Scientist: The target is a bacterial 8-oxo-dGTP diphosphatase, and the binder is a nanobody, numbered sequentially along its chain.

Target: MEFTEIDTRLAAYAVVVERGEVLLSWFNGSEPGWTLPGGGVEFGETVEDAVVREVREETGFDVAVGAPLTTFTTWSTEGPRPFRSVRIVYLATVVGGTLGTLEVGGTTDRAAWIALDQLDAAGPRSAIVDIGLTATGDPRQPDSVGDRAAKTRPDLPH

Starting nanobody: EVQLLESGGGEVQPGGSLRLSCAASGSSISNYFMSWYRQAPGKQREWVSTILTDGATHYAESVKGRFTISRDNAKNTLYLQMSSLRAEDTAVYYCARADVTGRTGKGGRAYWGQGTLVTVKP

Modelled complex:
Amino acid sequence: MEFTEIDTRLAAYAVVVERGEVLLSWFNGSEPGWTLPGGGVEFGETVEDAVVREVREETGFDVAVGAPLTTFTTWSTEGPRPFRSVRIVYLATVVGGTLGTLEVGGTTDRAAWIALDQLDAAGPRSAIVDIGLTATGDPRQPDSVGDRAAKTRPDLPH
Amino acid sequence: EVQLLESGGGEVQPGGSLRLSCAASGSSISNYFMSWYRQAPGKQREWVSTILTDGATHYAESVKGRFTISRDNAKNTLYLQMSSLRAEDTAVYYCARADVTGRTGKGGRAYWGQGTLVTVKP
Repeated sequence: MEFTEIDTRLAAYAVVVERGEVLLSWFNGSEPGWTLPGGGVEFGETVEDAVVREVREETGFDVAVGAPLTTFTTWSTEGPRPFRSVRIVYLATVVGGTLGTLEVGGTTDRAAWIALDQLDAAGPRSAIVDIGLTATGDPRQPDSVGDRAAKTRPDLPH
Repeated sequence: EVQLLESGGGEVQPGGSLRLSCAASGSSISNYFMSWYRQAPGKQREWVSTILTDGATHYAESVKGRFTISRDNAKNTLYLQMSSLRAEDTAVYYCARADVTGRTGKGGRAYWGQGTLVTVKP
């Protein structure tokens, strides 16, 4: 199989933890819930630039991108073309902006600081939230092939 | 002090219906994400449904189309209407409130009810 015969999505996300709270975005997809702010890396931008752009769009914050924490890769051969999703998770720190400034109104439900001890009561969350938070406390090796076997072409959060 | 009190659980036949209530006191529920969770014997607690502050509703795939979350802000009460009940819906059902805050908002703690048992019998 040639590389040009595979669809690949590259996405990047930020873990921002301050004062015992994590910055999350609410995803309104087929599996709704909290996810790390982030999204697809566009052609012509760096992975780190995508993190800054997506965090700004989803949360209103400007961030400085810090250490890469982990990667998370899934794939599927179902459908007309093989598909691969590569997600890269970075540590990031707020350097400007205010929550929700890019959304209509000041009390949007789209992004929030959530206390780490409240995550289990805040509604559903994507696995990437827990993967990212674990990586900040105890950075781990990139995910193995076994995790990919448990997932087919996922609904990807923004 | 915020308190959440669930009621409405009981035994039902497969295909039956129940409505669960979660009466809140000590604070309004209208400005918070409100959720239902359930825990079957020997299993981890799992998310069932959430209603957002703007009234948007979301459901776990296993209950979509059968359960309806709603709230009555005047009565400060959260509801879960359950229909087409199945044996796998047997669980203790909990309501939960988490403070979803911005940096300048009021940080808070999670509040959980004590739970109400739903048993679906063959």

Where is the site?

Colleague: It spans the target's strand residues Trp26, Trp34 and Trp113, a helix bearing Asp120 and Ala121, and nearby loops. All structures and shifts in binding here come from computation, not measurement.

Scientist: What does His58Ser + Arg103Tyr do in the nanobody?

Colleague: Computed binding goes down. In CDR2, His58 lies against target Trp26 and Pro32 and hydrogen-bonds to Asn28. In CDR3, Arg103 pairs with target Glu18 and rests on Trp113, though close to positive Arg19. Either loss could matter, but the new design has no reliable pose.

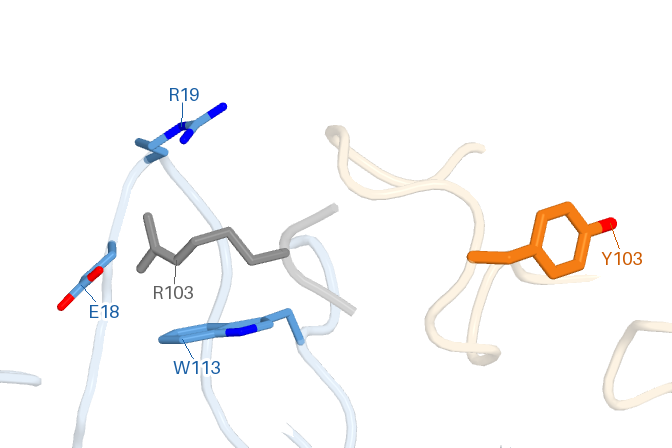
Arg103Tyr overlaid on the earlier pose, with the old side chain gray, the new one orange, and target Glu18, Arg19 and Trp113 blue. In every panel, a dashed line is a polar contact in that particular model; the description keeps to bonds found in a majority of the models.

Scientist: And Thr101Ser, in CDR3?

Colleague: It is predicted to be neutral. Threonine has no lasting contact and serine only grazes target Asp109, so the methyl group seems unimportant. The starting design stays.

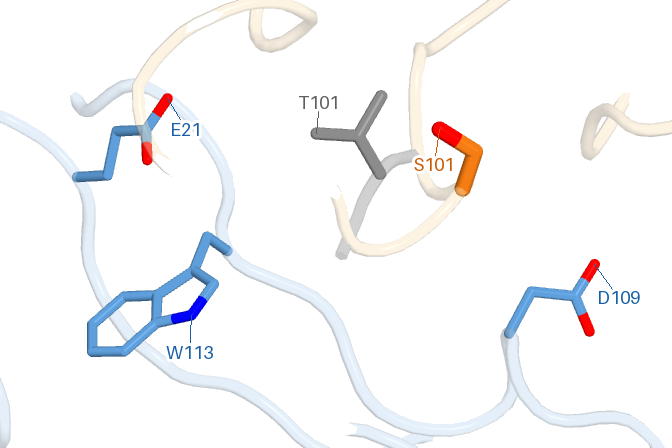
Thr101Ser with target Glu21, Asp109 and Trp113.

Scientist: What about Phe33Gly + Gly102Phe?

Colleague: That design ranks far worse. Glycine removes a CDR1 ring that meets target Trp26, Trp34 and Asp109, while phenylalanine adds bulk where CDR3 just brushes target Leu99. Lost packing or crowding could be responsible, though the resulting arrangement is uncertain.

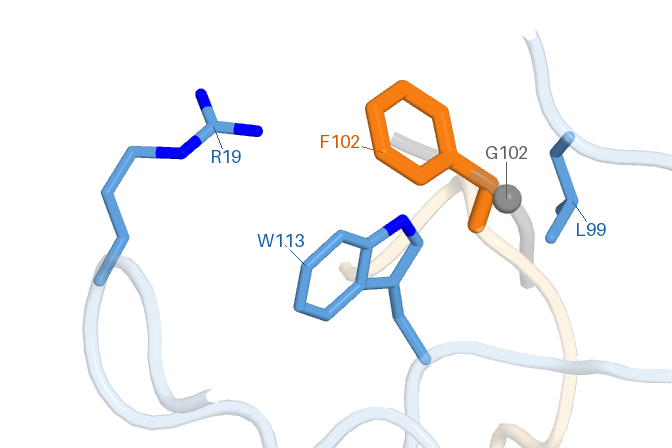
Gly102Phe with target Arg19, Leu99 and Trp113.

Scientist: How does Thr53Asn + Ala110Asp fare?

Colleague: It is predicted to destabilize the complex greatly. Thr53 in CDR2 hydrogen-bonds to target Asp109 through both backbone and side chain, and Ala110 in CDR3 skims target Gln118 and Ala121. Asparagine may miss that geometry, or aspartate may be costly to bury. No dependable pose distinguishes these explanations.

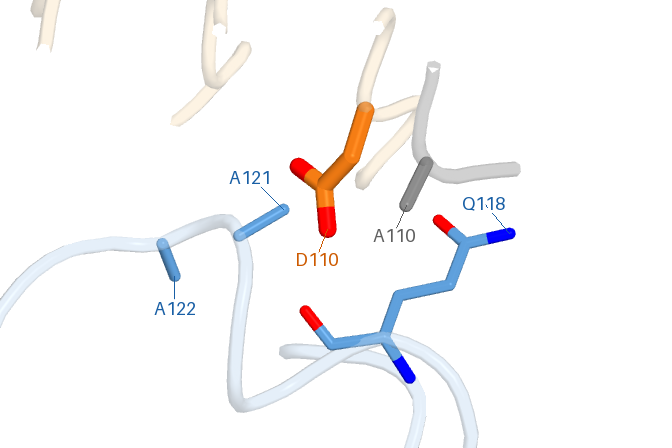
Ala110Asp with target Gln118, Ala121 and Ala122.

Scientist: And Asp54Asn + Arg103Met?

Colleague: Computed binding goes down sharply. Neutralizing Asp54 in CDR2 should ease repulsion from target Asp109, but methionine cannot keep the salt bridge to target Glu18. That cost may dominate, although the nanobody's placement is unresolved.

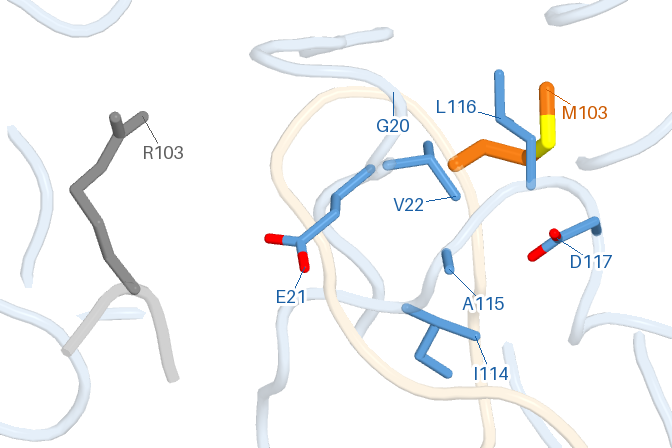
Arg103Met overlaid on the earlier pose, with target residues including Glu21, Ile114 and Asp117.

Scientist: What happens with Thr53Val + Arg103Asp?

Colleague: The pair is predicted to be strongly deleterious. Valine lacks the hydroxyl that bonds to target Asp109, and aspartate could turn attraction to target Glu18 into repulsion. Without a trustworthy pose, both remain inferences.

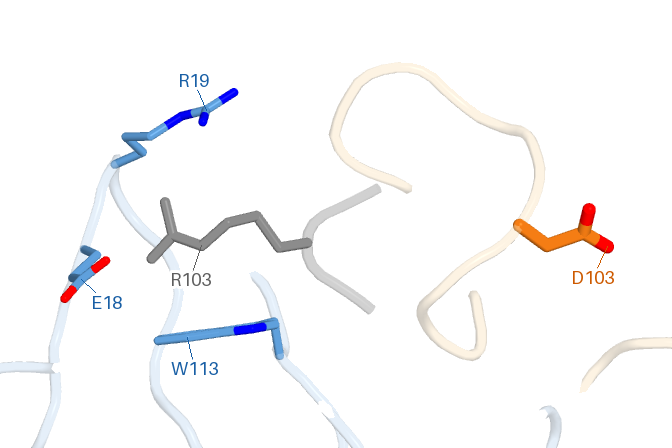
Arg103Asp overlaid on the earlier pose, with target Glu18, Arg19 and Trp113.

Scientist: What about His58Tyr + Val100Ile?

Colleague: Computed binding goes up, making this the best design so far. Tyr58 preserves the ring contacts with target Trp26 and Pro32 and the hydrogen bond to Asn28. In CDR3, Ile100 still meets target Trp34 and now reaches Ile114 and Ala122. Its extra carbon plausibly fills that hydrophobic patch better, though neither change is tested alone. Both carry forward.

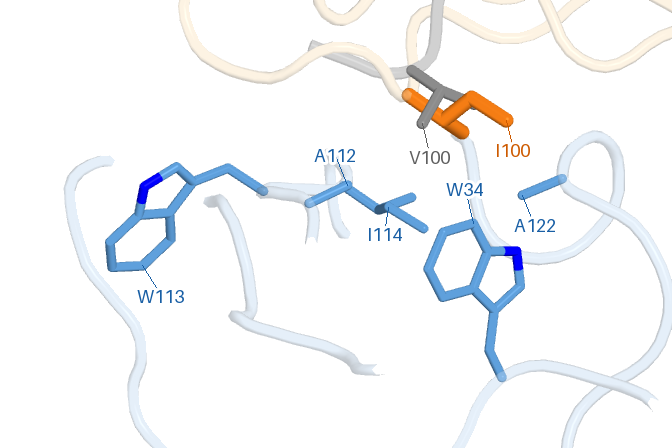
Val100Ile with target Trp34, Ala112, Trp113, Ile114 and Ala122.

Scientist: From there, what does Asp54Asn + Arg103Tyr do?

Colleague: It ranks far worse, with no reliable pose. In the best design so far, Asp54 only grazes target Gly106 and Arg103 has no consistent partner, so the contacts don't explain the drop.

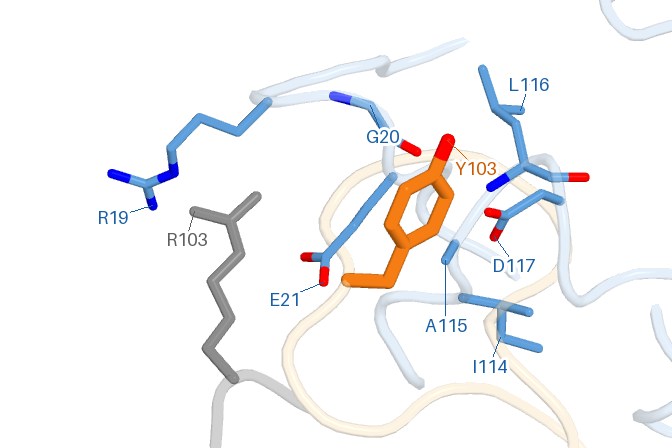
Arg103Tyr overlaid on the earlier pose, with target residues including Arg19, Glu21 and Ile114.

Scientist: And Ser35Asn + Gly102Met?

Colleague: That is predicted to be deleterious. Ser35 in CDR1 lightly touches target Ala121 and Gly123, whereas asparagine hydrogen-bonds to the Ala121 backbone. Binder position 102 has no lasting contact either way. Perhaps losing glycine's flexibility outweighs the new bond.

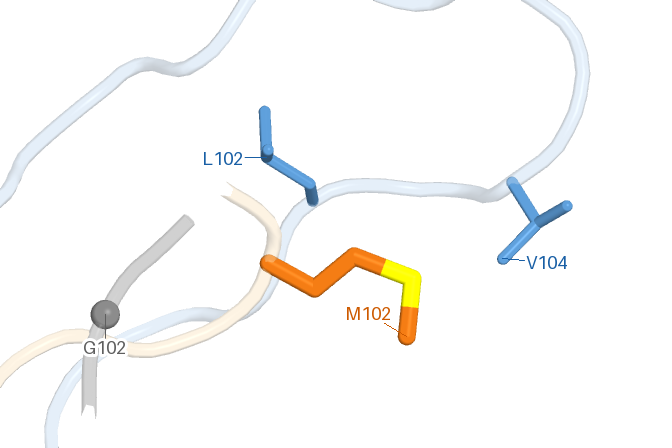
Gly102Met with target Leu102 and Val104, the earlier binder overlaid on the new pose.

Scientist: How about Gly105Arg, in CDR3?

Colleague: Computed binding is essentially unchanged. Neither residue steadily engages the target. Neighboring Thr104 gains a hydrogen bond to target Glu21 without evident benefit, and the change is not kept.

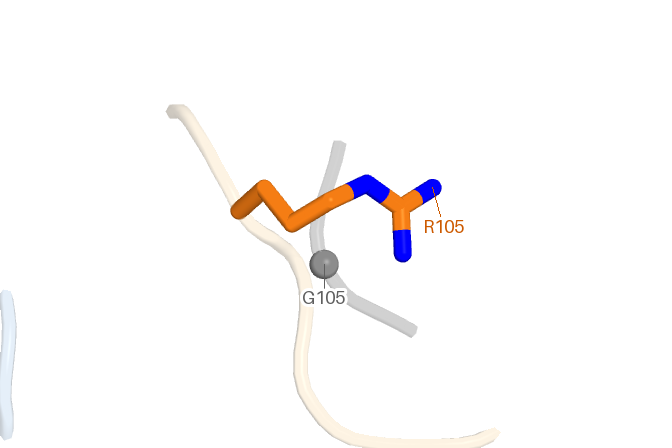
Gly105Arg, with no target residue near enough to draw.

Scientist: What does Arg103Met + Arg109His give?

Colleague: It is predicted to destabilize the complex severely. Arg103 lacks a steady partner and Arg109 merely brushes target Gln118, so contacts explain little, and the new pose is uncertain. Removing positive charge from CDR3 might matter near the target's acidic residues.

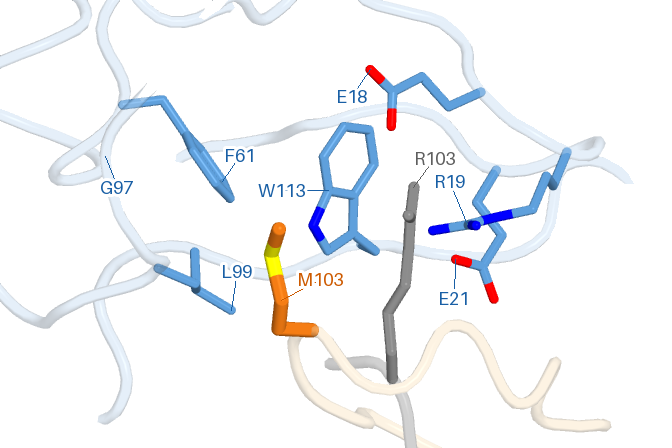
Arg103Met overlaid on the earlier pose, with target residues including Glu18, Arg19, Glu21 and Trp113.

Scientist: And Ala98Trp + Gly108Gln, both in CDR3?

Colleague: Computed binding goes down steeply. Ala98 sits against target Ala121 and Ala122, where tryptophan probably cannot fit. The Gly108 backbone hydrogen-bonds to target Gln118, and glutamine might distort that stretch. No convincing pose emerges to separate them.

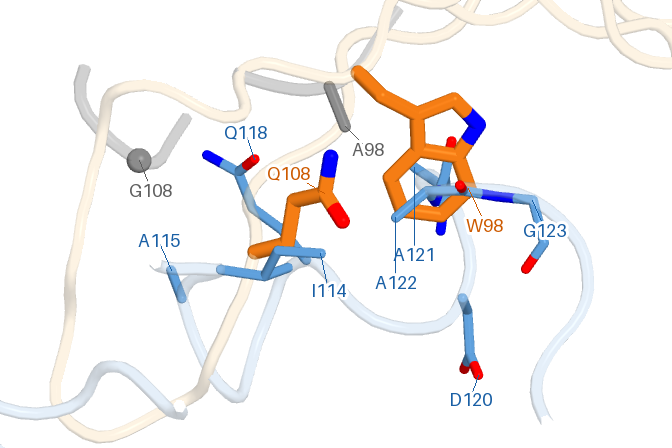
Ala98Trp + Gly108Gln overlaid on the earlier pose, with target residues including Gln118, Ala121 and Ala122.

Scientist: What about Asp99Trp + Arg103Val?

Colleague: The design ranks worse. Asp99 in CDR3 skims target Gln118, tryptophan adds only glancing contacts with target Glu21 and Ala115, and position 103 stays unengaged. The nanobody shifts, gaining contacts with target Pro32, Arg110 and Asn28. However, its Phe33 and Leu52 leave target Trp26, and its Trp112 leaves target Asp120, possibly a poor trade.

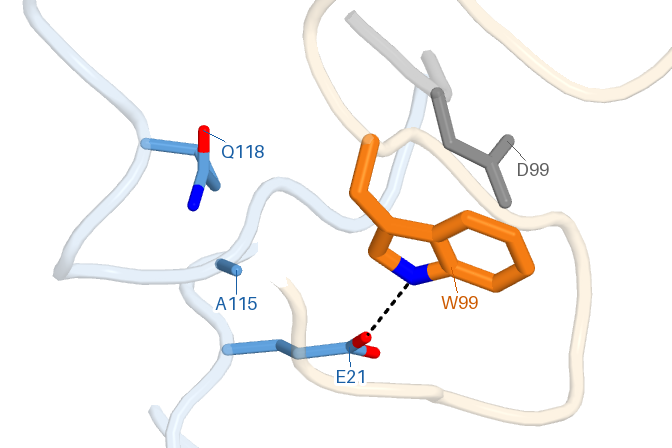
Asp99Trp with target Glu21, Ala115 and Gln118.

Scientist: And Phe33Leu?

Colleague: It is predicted to be strongly beneficial, giving the new best design so far. Leucine keeps target Trp34, gives up Trp26 and Asp109, and picks up Ala122. The nanobody shifts, bringing Leu52 against target Arg110, Tyr58 against target Asn28, and Ala96 against target Ala121. A smaller but still hydrophobic side chain may let the surrounding surface settle more closely.

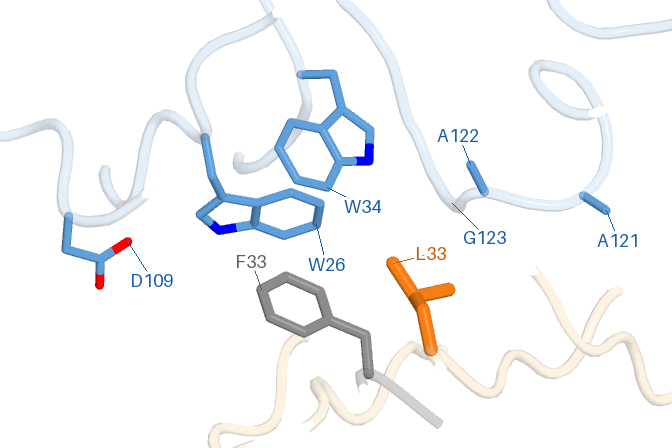
Phe33Leu with target residues including Trp26, Trp34, Asp109 and Ala122.

Scientist: What does Ala98His do to that design?

Colleague: It ranks far worse and cannot be placed reliably. Alanine's methyl group nestles against target Ala121 and Ala122. Histidine is probably too large there, consistent with the design containing Ala98Trp.

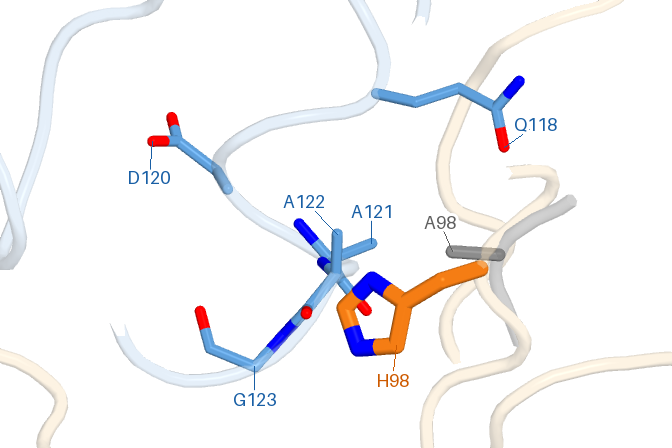
Ala98His overlaid on the earlier pose, with target residues including Asp120, Ala121 and Ala122.

Scientist: Which design is best overall?

Colleague: Phe33Leu + His58Tyr + Val100Ile, which ranks far better than the start and has a confidently predicted interface.

Final nanobody: EVQLLESGGGEVQPGGSLRLSCAASGSSISNYLMSWYRQAPGKQREWVSTILTDGATYYAESVKGRFTISRDNAKNTLYLQMSSLRAEDTAVYYCARADITGRTGKGGRAYWGQGTLVTVKP

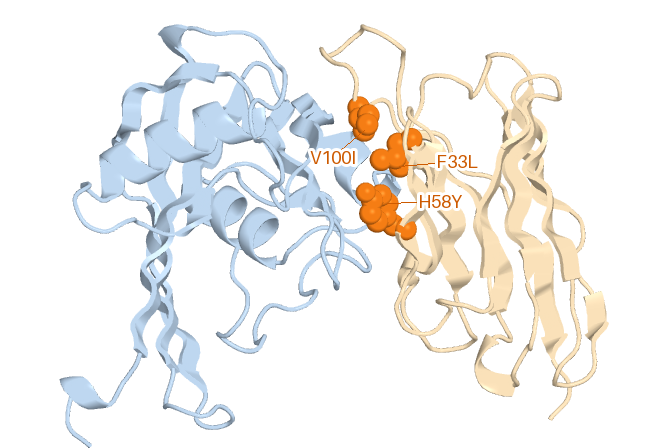
The final complex, with the target pale blue, the nanobody pale orange and the changed side chains as orange spheres.

Scientist: So what does this target want from a binder?

Colleague: The predictions favor well-sized hydrophobic side chains: leucine at 33 and isoleucine at 100 around target Trp34, and little alanine at 98 against target Ala121 and Ala122. Leu52 and an aromatic ring at 58 cover target Trp26. Framework Tyr37, Trp47 and Trp112 hold the target stretch from Asp120 to Pro124, with Tyr37 hydrogen-bonding to its backbone.

Complementary charges appear useful too. In the final model, Asp54 pairs with target Arg110, and Arg103 with target Glu18 and Glu21. Every design replacing Arg103 ranks worse, although each carries another change. The predictions argue most directly against bulk at 98, and more tentatively against losing Arg103, stripping position 33 to glycine, or replacing Thr53 or Gly102.